Designing a nanobody against a bacterial cytoplasmic protein

The target was a bacterial cytoplasmic protein, or possibly one domain of it, and the binder was a 124-residue nanobody. Residues are numbered sequentially along each chain, not by an antibody scheme. All structures and binding outcomes here were predicted by computer, and none was measured.

Target sequence: MQNSVKAAHRFCGDNKESLKEDSLCGCFYCLEIFHPSEIEEWIDSNESTALCPYCEIDSIIGQSSGFPITKEFLSEMNKYWF

Starting design: QVQLVESGGGLVQAGGSLKVSCAASGRTSDIRLMAWFRQAPGKEREFVSGIIYNGVTKYADSVKGRFTISRDNTKNTVSLQMDSLKPEDTAVYYCAAASSSAFKPYEDPDYFYWGQGTQVTVSS

The starting design engaged the target with all three CDR loops. In CDR1, R32 rested on target I43. In CDR2, I52 and Y53 lay against target I57, Y53 hydrogen-bonded to the backbone of target E56, and V56 met target Y29. Binder K58 leaned on target F82 and hydrogen-bonded to its backbone. In CDR3, S101 hydrogen-bonded to target D58, A102 through K104 covered the target's aromatic end (Y80, W81 and F82), and Y106 reached target K6.

Trial 1. A102L, K104V and Y106F were likely neutral for predicted binding, relative to the starting design. In CDR3, A102 had touched target W81, K104 target Y80 and W81, and Y106 target K6. The more hydrophobic loop could not be placed reliably, so its new contacts were unknown. The starting design was kept.

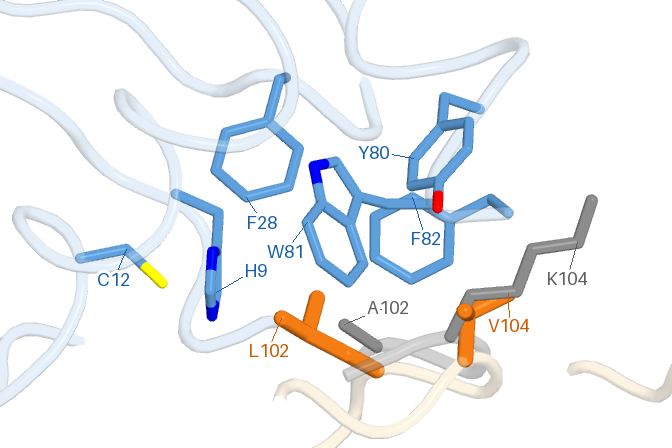
A102L and K104V near target Y80, W81 and F82, with old side chains gray, new ones orange and target residues blue. Dashes in these pictures mark polar contacts in a single prediction; a bond that most other predictions lack is treated as absent in the text.

Trial 2. R32N, I52V and S101P merited a look because they impaired predicted binding. The original residues had met target I43, I57 and D58, respectively, and the variant's position was uncertain. Proline has neither a hydroxyl nor a backbone NH to offer target D58, a plausible cost, although the three mutations could not be separated.

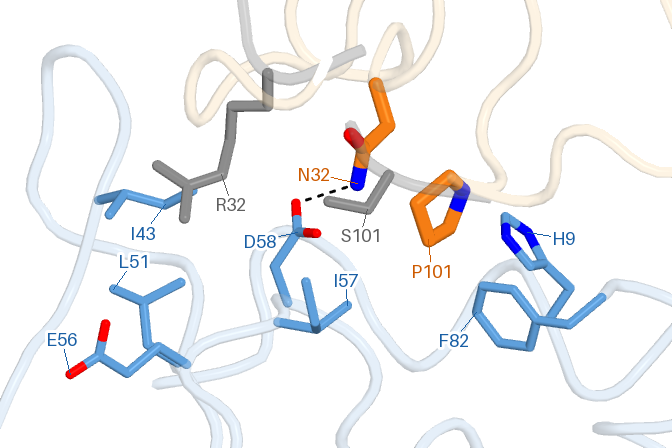
S101P and R32N, shown with target I43, I57 and D58.

Trial 3. The predicted effect of I52L, K58V and S100K on binding was neutral. In CDR2, L52 still lay against target I57, but V58 lost lysine's hydrogen bond and only grazed target F82. K100, like the serine before it, made little contact with target D58. Binder E107 gained a salt bridge to target K6, perhaps offsetting the loss. None of the three was kept.

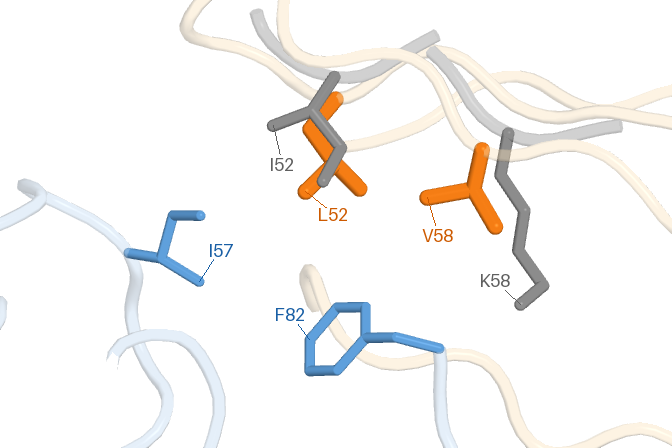
I52L and K58V beside target I57 and F82.

Trial 4. With D30N, Y53R and V56I, the binder was expected to bind more tightly. I56 kept valine's contact with target Y29 and, one carbon larger, also reached target I57. N30 brushed target D44, where aspartate had made no steady contact. R53 gave up tyrosine's contacts with target E56 and I57, while binder Y106 gained one with target H9. Both mutations at 30 and 53 made the binder more positive, which may have suited this acidic surface. All three were carried forward.

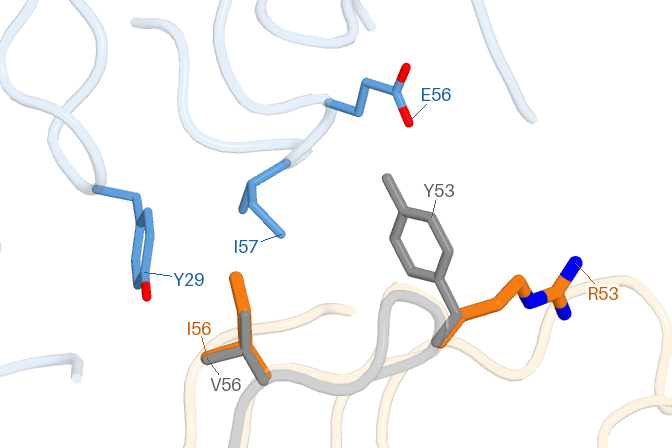
V56I and Y53R, shown with target Y29, E56 and I57.

Trial 5. Predicted affinity following S100N, S101L and P105D turned out lower than for the best design so far. In CDR3, S101 had hydrogen-bonded to target D58, while S100 and P105 had only skimmed the target. No dependable placement emerged. Leucine may have been too bulky at 101, but either accompanying mutation could have contributed.

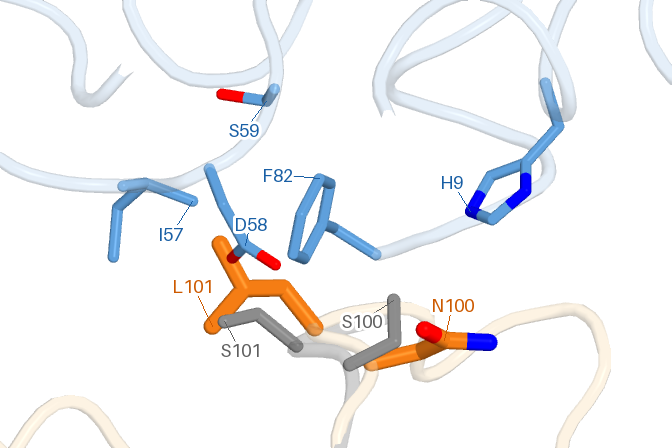
S101L and S100N near target H9, D58 and S59, with the variant laid onto the earlier design's pose.

Trial 6. N30V, N54G and I56V were likely detrimental to predicted binding. N30 had brushed target D44, N54 had hydrogen-bonded to the backbone of target C55, and I56 had spanned target Y29 and I57. The variant's binding mode was unresolved. Returning to valine at 56 may have given up the reach to target I57.

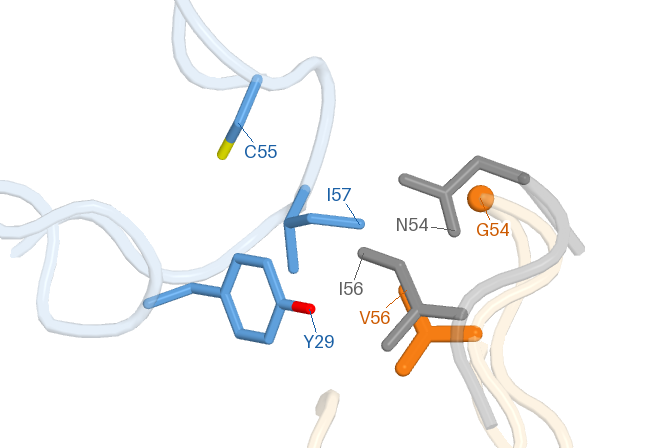
I56V and N54G beside target Y29, C55 and I57.

Trial 7. R32V, K58R and F103M deserved attention because they weakened predicted binding. R32 had rested on target I43, K58 had held target F82, and F103 had touched that same ring while pairing its backbone with target W81. With no trustworthy structure for the variant, the loss could not be traced to one position.

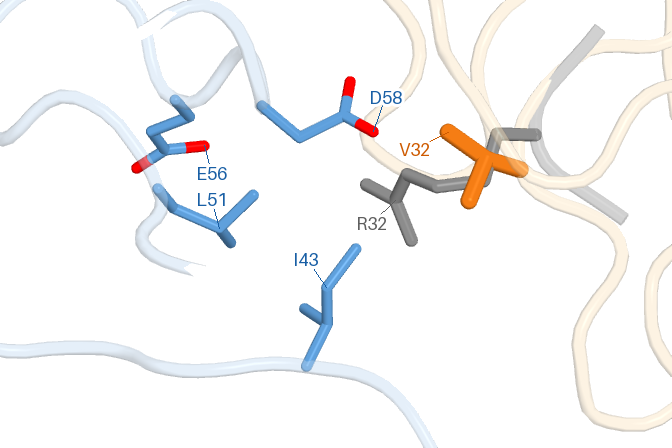
R32V, shown with target I43, L51, E56 and D58.

Trial 8. The predicted effect of R32L on binding was positive. Leucine kept the CDR1 contact with target I43 and added one with target D58. Binder N30 now nestled against target D44 and hydrogen-bonded to its backbone, and binder N54 reached target I57. A compact hydrophobic side chain apparently suited target I43 better than a long, charged one and let its neighbours settle closer. L32 was retained.

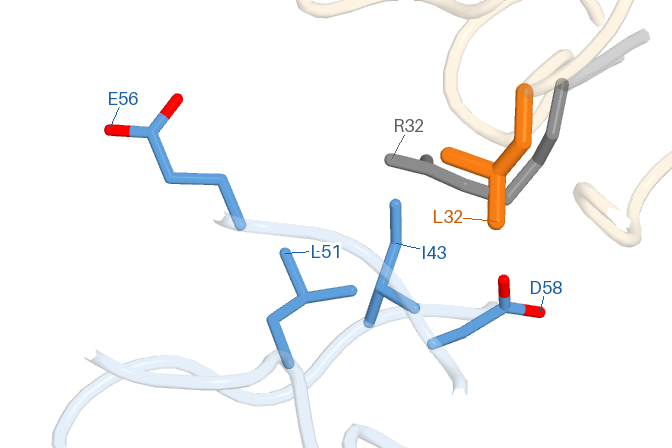
R32L among target I43, L51, E56 and D58.

Trial 9. With L32M and A102S, the binder was expected to bind less tightly. M32 touched target I43 and D58 just as leucine had. S102 exchanged alanine's nonpolar contact with target W81 for a hydrogen bond to its backbone. That bond may have repaid too little of the cost of burying a hydroxyl, or flexible methionine may have fitted less well.

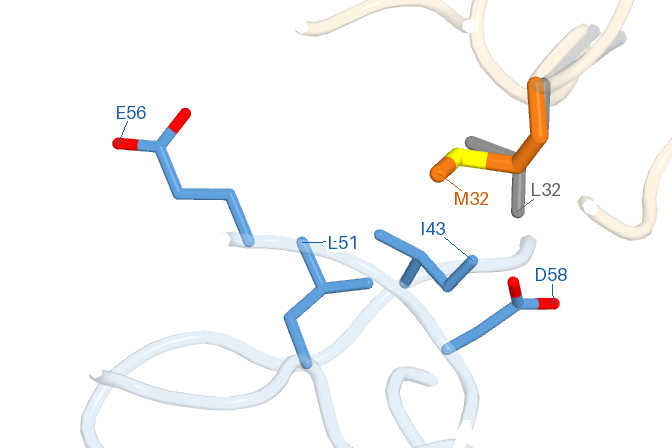
L32M among target I43, L51, E56 and D58.

Trial 10. Predicted affinity following S101A came out lower. Alanine kept the backbone hydrogen bond to target D58 and gained contact with target I57, but lost serine's side-chain bond to target D58. In this setting, the hydroxyl seemed worth more than the new hydrophobic contact, and S101 stayed.

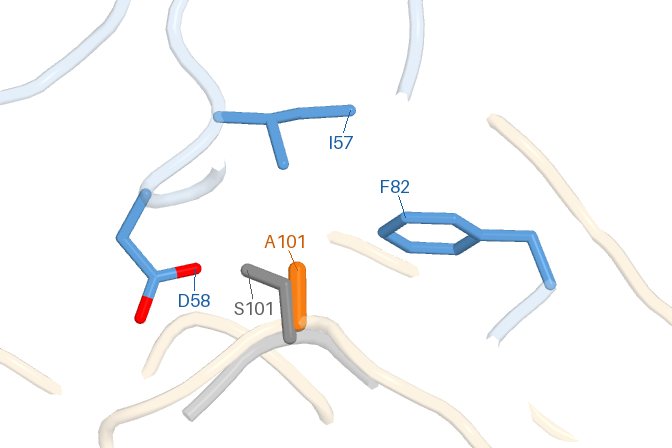
S101A beside target I57, D58 and F82.

Trial 11. N54F, I56L and K58Y were likely very detrimental to predicted binding. In CDR2, N54 and K58 had hydrogen-bonded to the backbones of target C55 and F82, and I56 had rested on target Y29. The variant could not be positioned with any certainty. Replacing two polar side chains with aromatic rings may have crowded this loop.

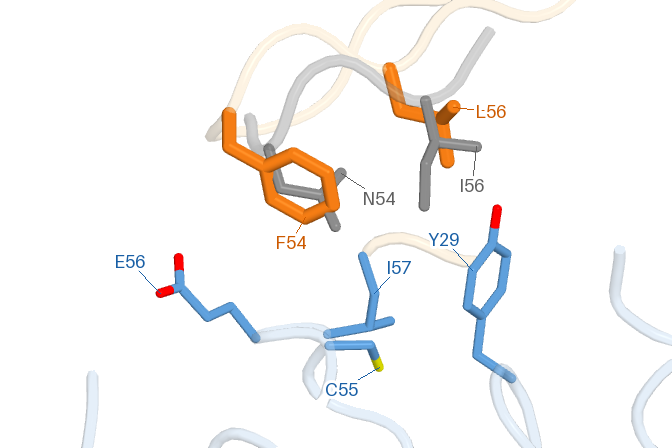
N54F and I56L, shown with target Y29, C55, E56 and I57.

Trial 12. I52T, N54G and P105W were worth examining because they improved predicted binding. T52 kept contact with target I57 but lost target F82. G54 gave up target C55 and I57 and only grazed target E56, while W105 skimmed target F82 instead of W81. Elsewhere, binder R53 formed a salt bridge with target E56, L32 reached target L51, and I56 regained target I57. Binder N30 lost its hydrogen bond to target D44, A102 its contact with target W81, and F103 its backbone pairing with that residue. Smaller CDR2 side chains may have let the binder reseat. All three were kept, including N54G, which had been part of the unfavorable set in trial 6.

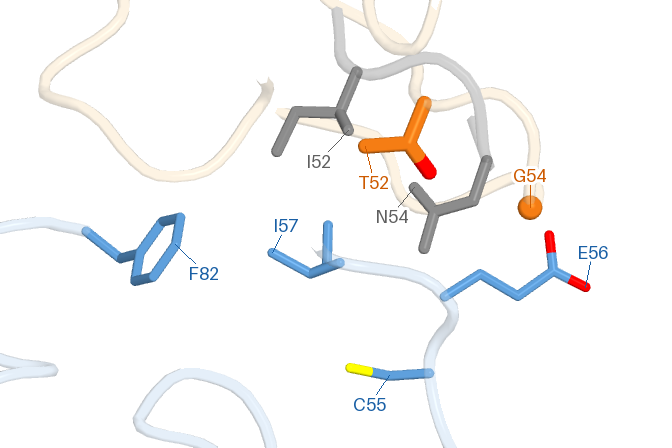
I52T and N54G, shown with target C55, E56, I57 and F82.

Trial 13. The predicted effect of L32I on binding was negative. Leucine had touched target I43, L51 and D58, whereas isoleucine reached only I43. The two are equal in size and similarly hydrophobic, so shape was the likely cause: isoleucine branches nearer the backbone and apparently could not span the patch.

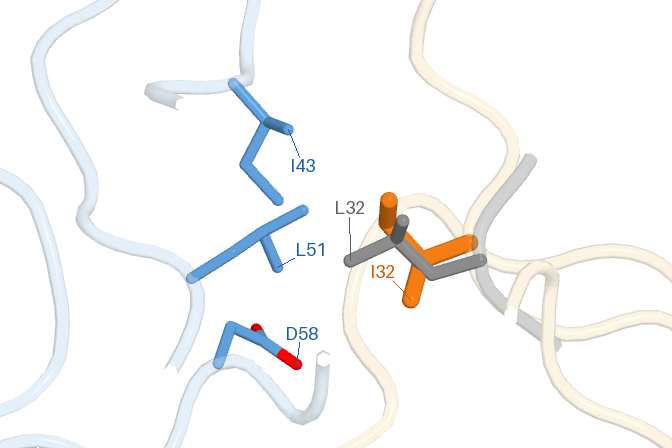
L32I beside target I43, L51 and D58.

Trial 14. With S101A, the binder was expected to bind more tightly. As in trial 10, alanine lost the side-chain bond to target D58, kept the backbone bond and met target I57. This time, binder K104 also gained a backbone hydrogen bond with target W81. The mutations from trial 12 had presumably changed how CDR3 could sit, so the same substitution had the opposite outcome. A101 was carried forward.

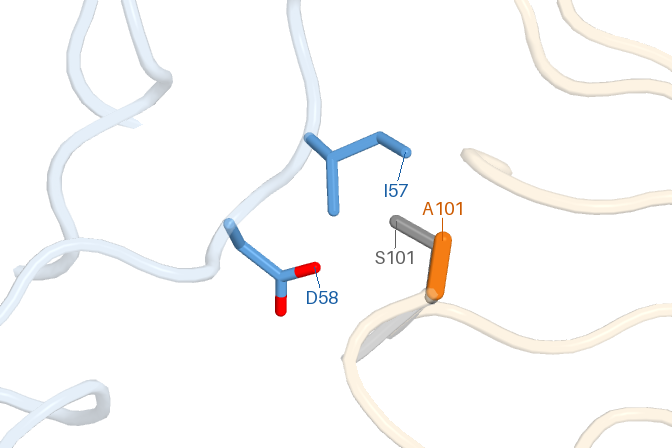
S101A beside target I57 and D58.

Trial 15. Predicted affinity following R53K, S99Y and A102M turned out much lower. R53 had formed salt bridges with target E41 and E56, while S99 had touched the target only lightly. A102 had sat against target D58 and S59, its backbone hydrogen-bonded to target H9 and D58. The new arrangement was uncertain. Lysine may have bridged the glutamates poorly, and CDR3 in this position may have lacked room for larger residues.

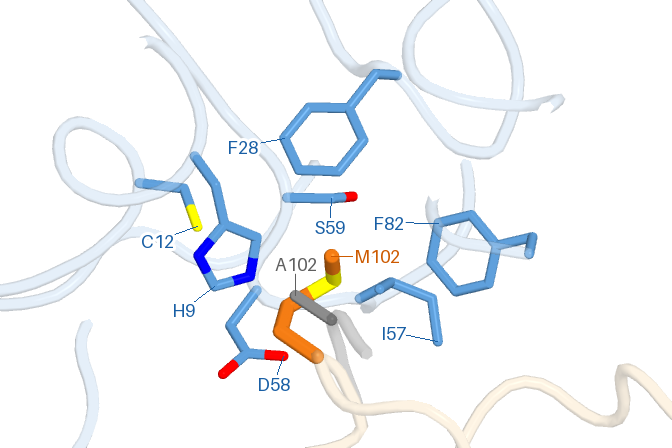
A102M, shown with target H9, D58, S59 and F82.

Trial 16. L32R, S99N and K104G were likely highly detrimental to predicted binding. R32 kept target I43 but lost L51 and D58. G104 preserved the backbone bond to target W81 but had no side chain to lay across target Y80 and W81. N99 remained peripheral. Binder R53 also lost its salt bridges, and binder K58 its hydrogen bond to target F82, suggesting that poorer packing had loosened CDR2 as well.

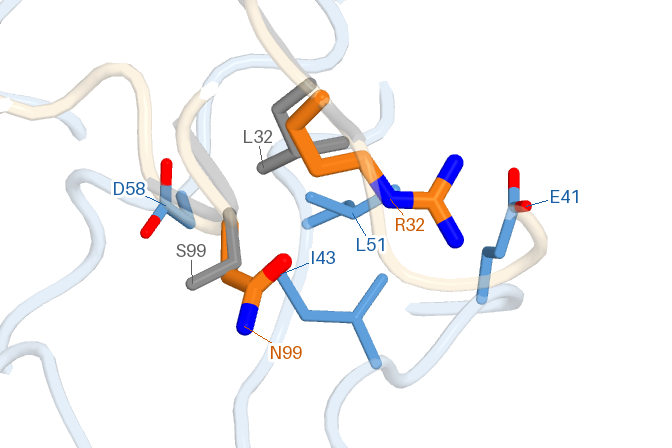
L32R and S99N, shown with target E41, I43, L51 and D58.

Trial 17. S99T and D108E repaid a look because they improved predicted binding. In CDR3, S99 had brushed target I43, D44 and D58, and T99 brushed only D58. Neither residue at 108 made steady contact with the target. The contacts did not explain the gain, but both mutations were kept.

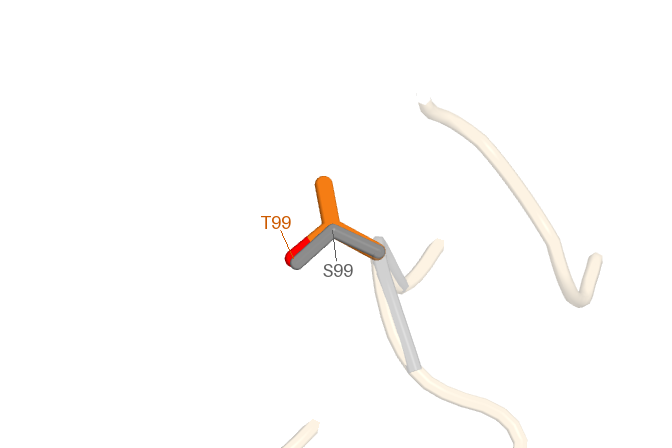
S99T, with no target residue close enough to be drawn.

The design from trial 17 was the best overall. It carried D30N, R32L, I52T, Y53R, N54G, V56I, S99T, S101A, P105W and D108E. Its interface was modelled with confidence, and its predicted binding was far better than that of the starting design.

Final design: QVQLVESGGGLVQAGGSLKVSCAASGRTSNILLMAWFRQAPGKEREFVSGITRGGITKYADSVKGRFTISRDNTKNTVSLQMDSLKPEDTAVYYCAAATSAAFKWYEEPDYFYWGQGTQVTVSS

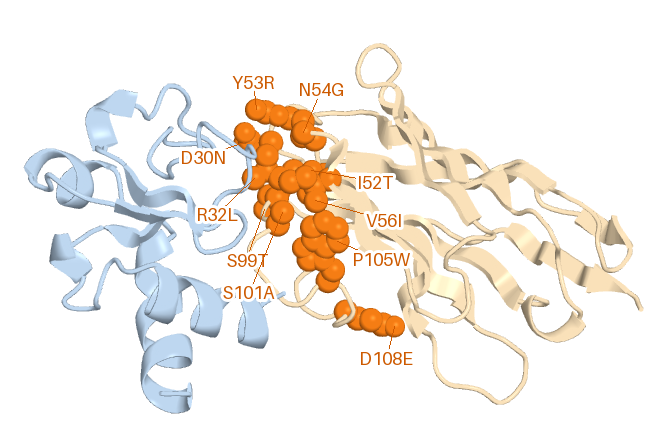
The whole final complex, with the target pale blue, the binder pale orange and side chains that differ from the start as orange spheres.

The predictions favored a binder that covered the target's hydrophobic loop residues and complemented the acids beside them. Leucine at binder position 32 had the clearest support, spanning target I43, L51 and D58. Binder T52, I56 and A101 gathered around target I57, with I56 also covering target Y29. Binder R53 paired with target E41 and E56, and neutral N30 lay against target D44, although these were only tested within combinations.

In CDR3, the predictions favored small residues at 100 to 102, where S100's hydroxyl and the backbones of A101 and A102 hydrogen-bonded to target D58. At the target's aromatic end, the favored design kept the long lysine side chains of binder K104, against target Y80 and W81, and binder K58, against target F82.

The predictions argued against isoleucine or arginine at binder position 32. Less directly, they argued against aromatic residues at 54 and 58, bulky residues at 99, 101 and 102, and glycine at 104. Serine and alanine at 101 traded places as the rest of the interface changed, so a rejected mutation could be worth retesting in a new background.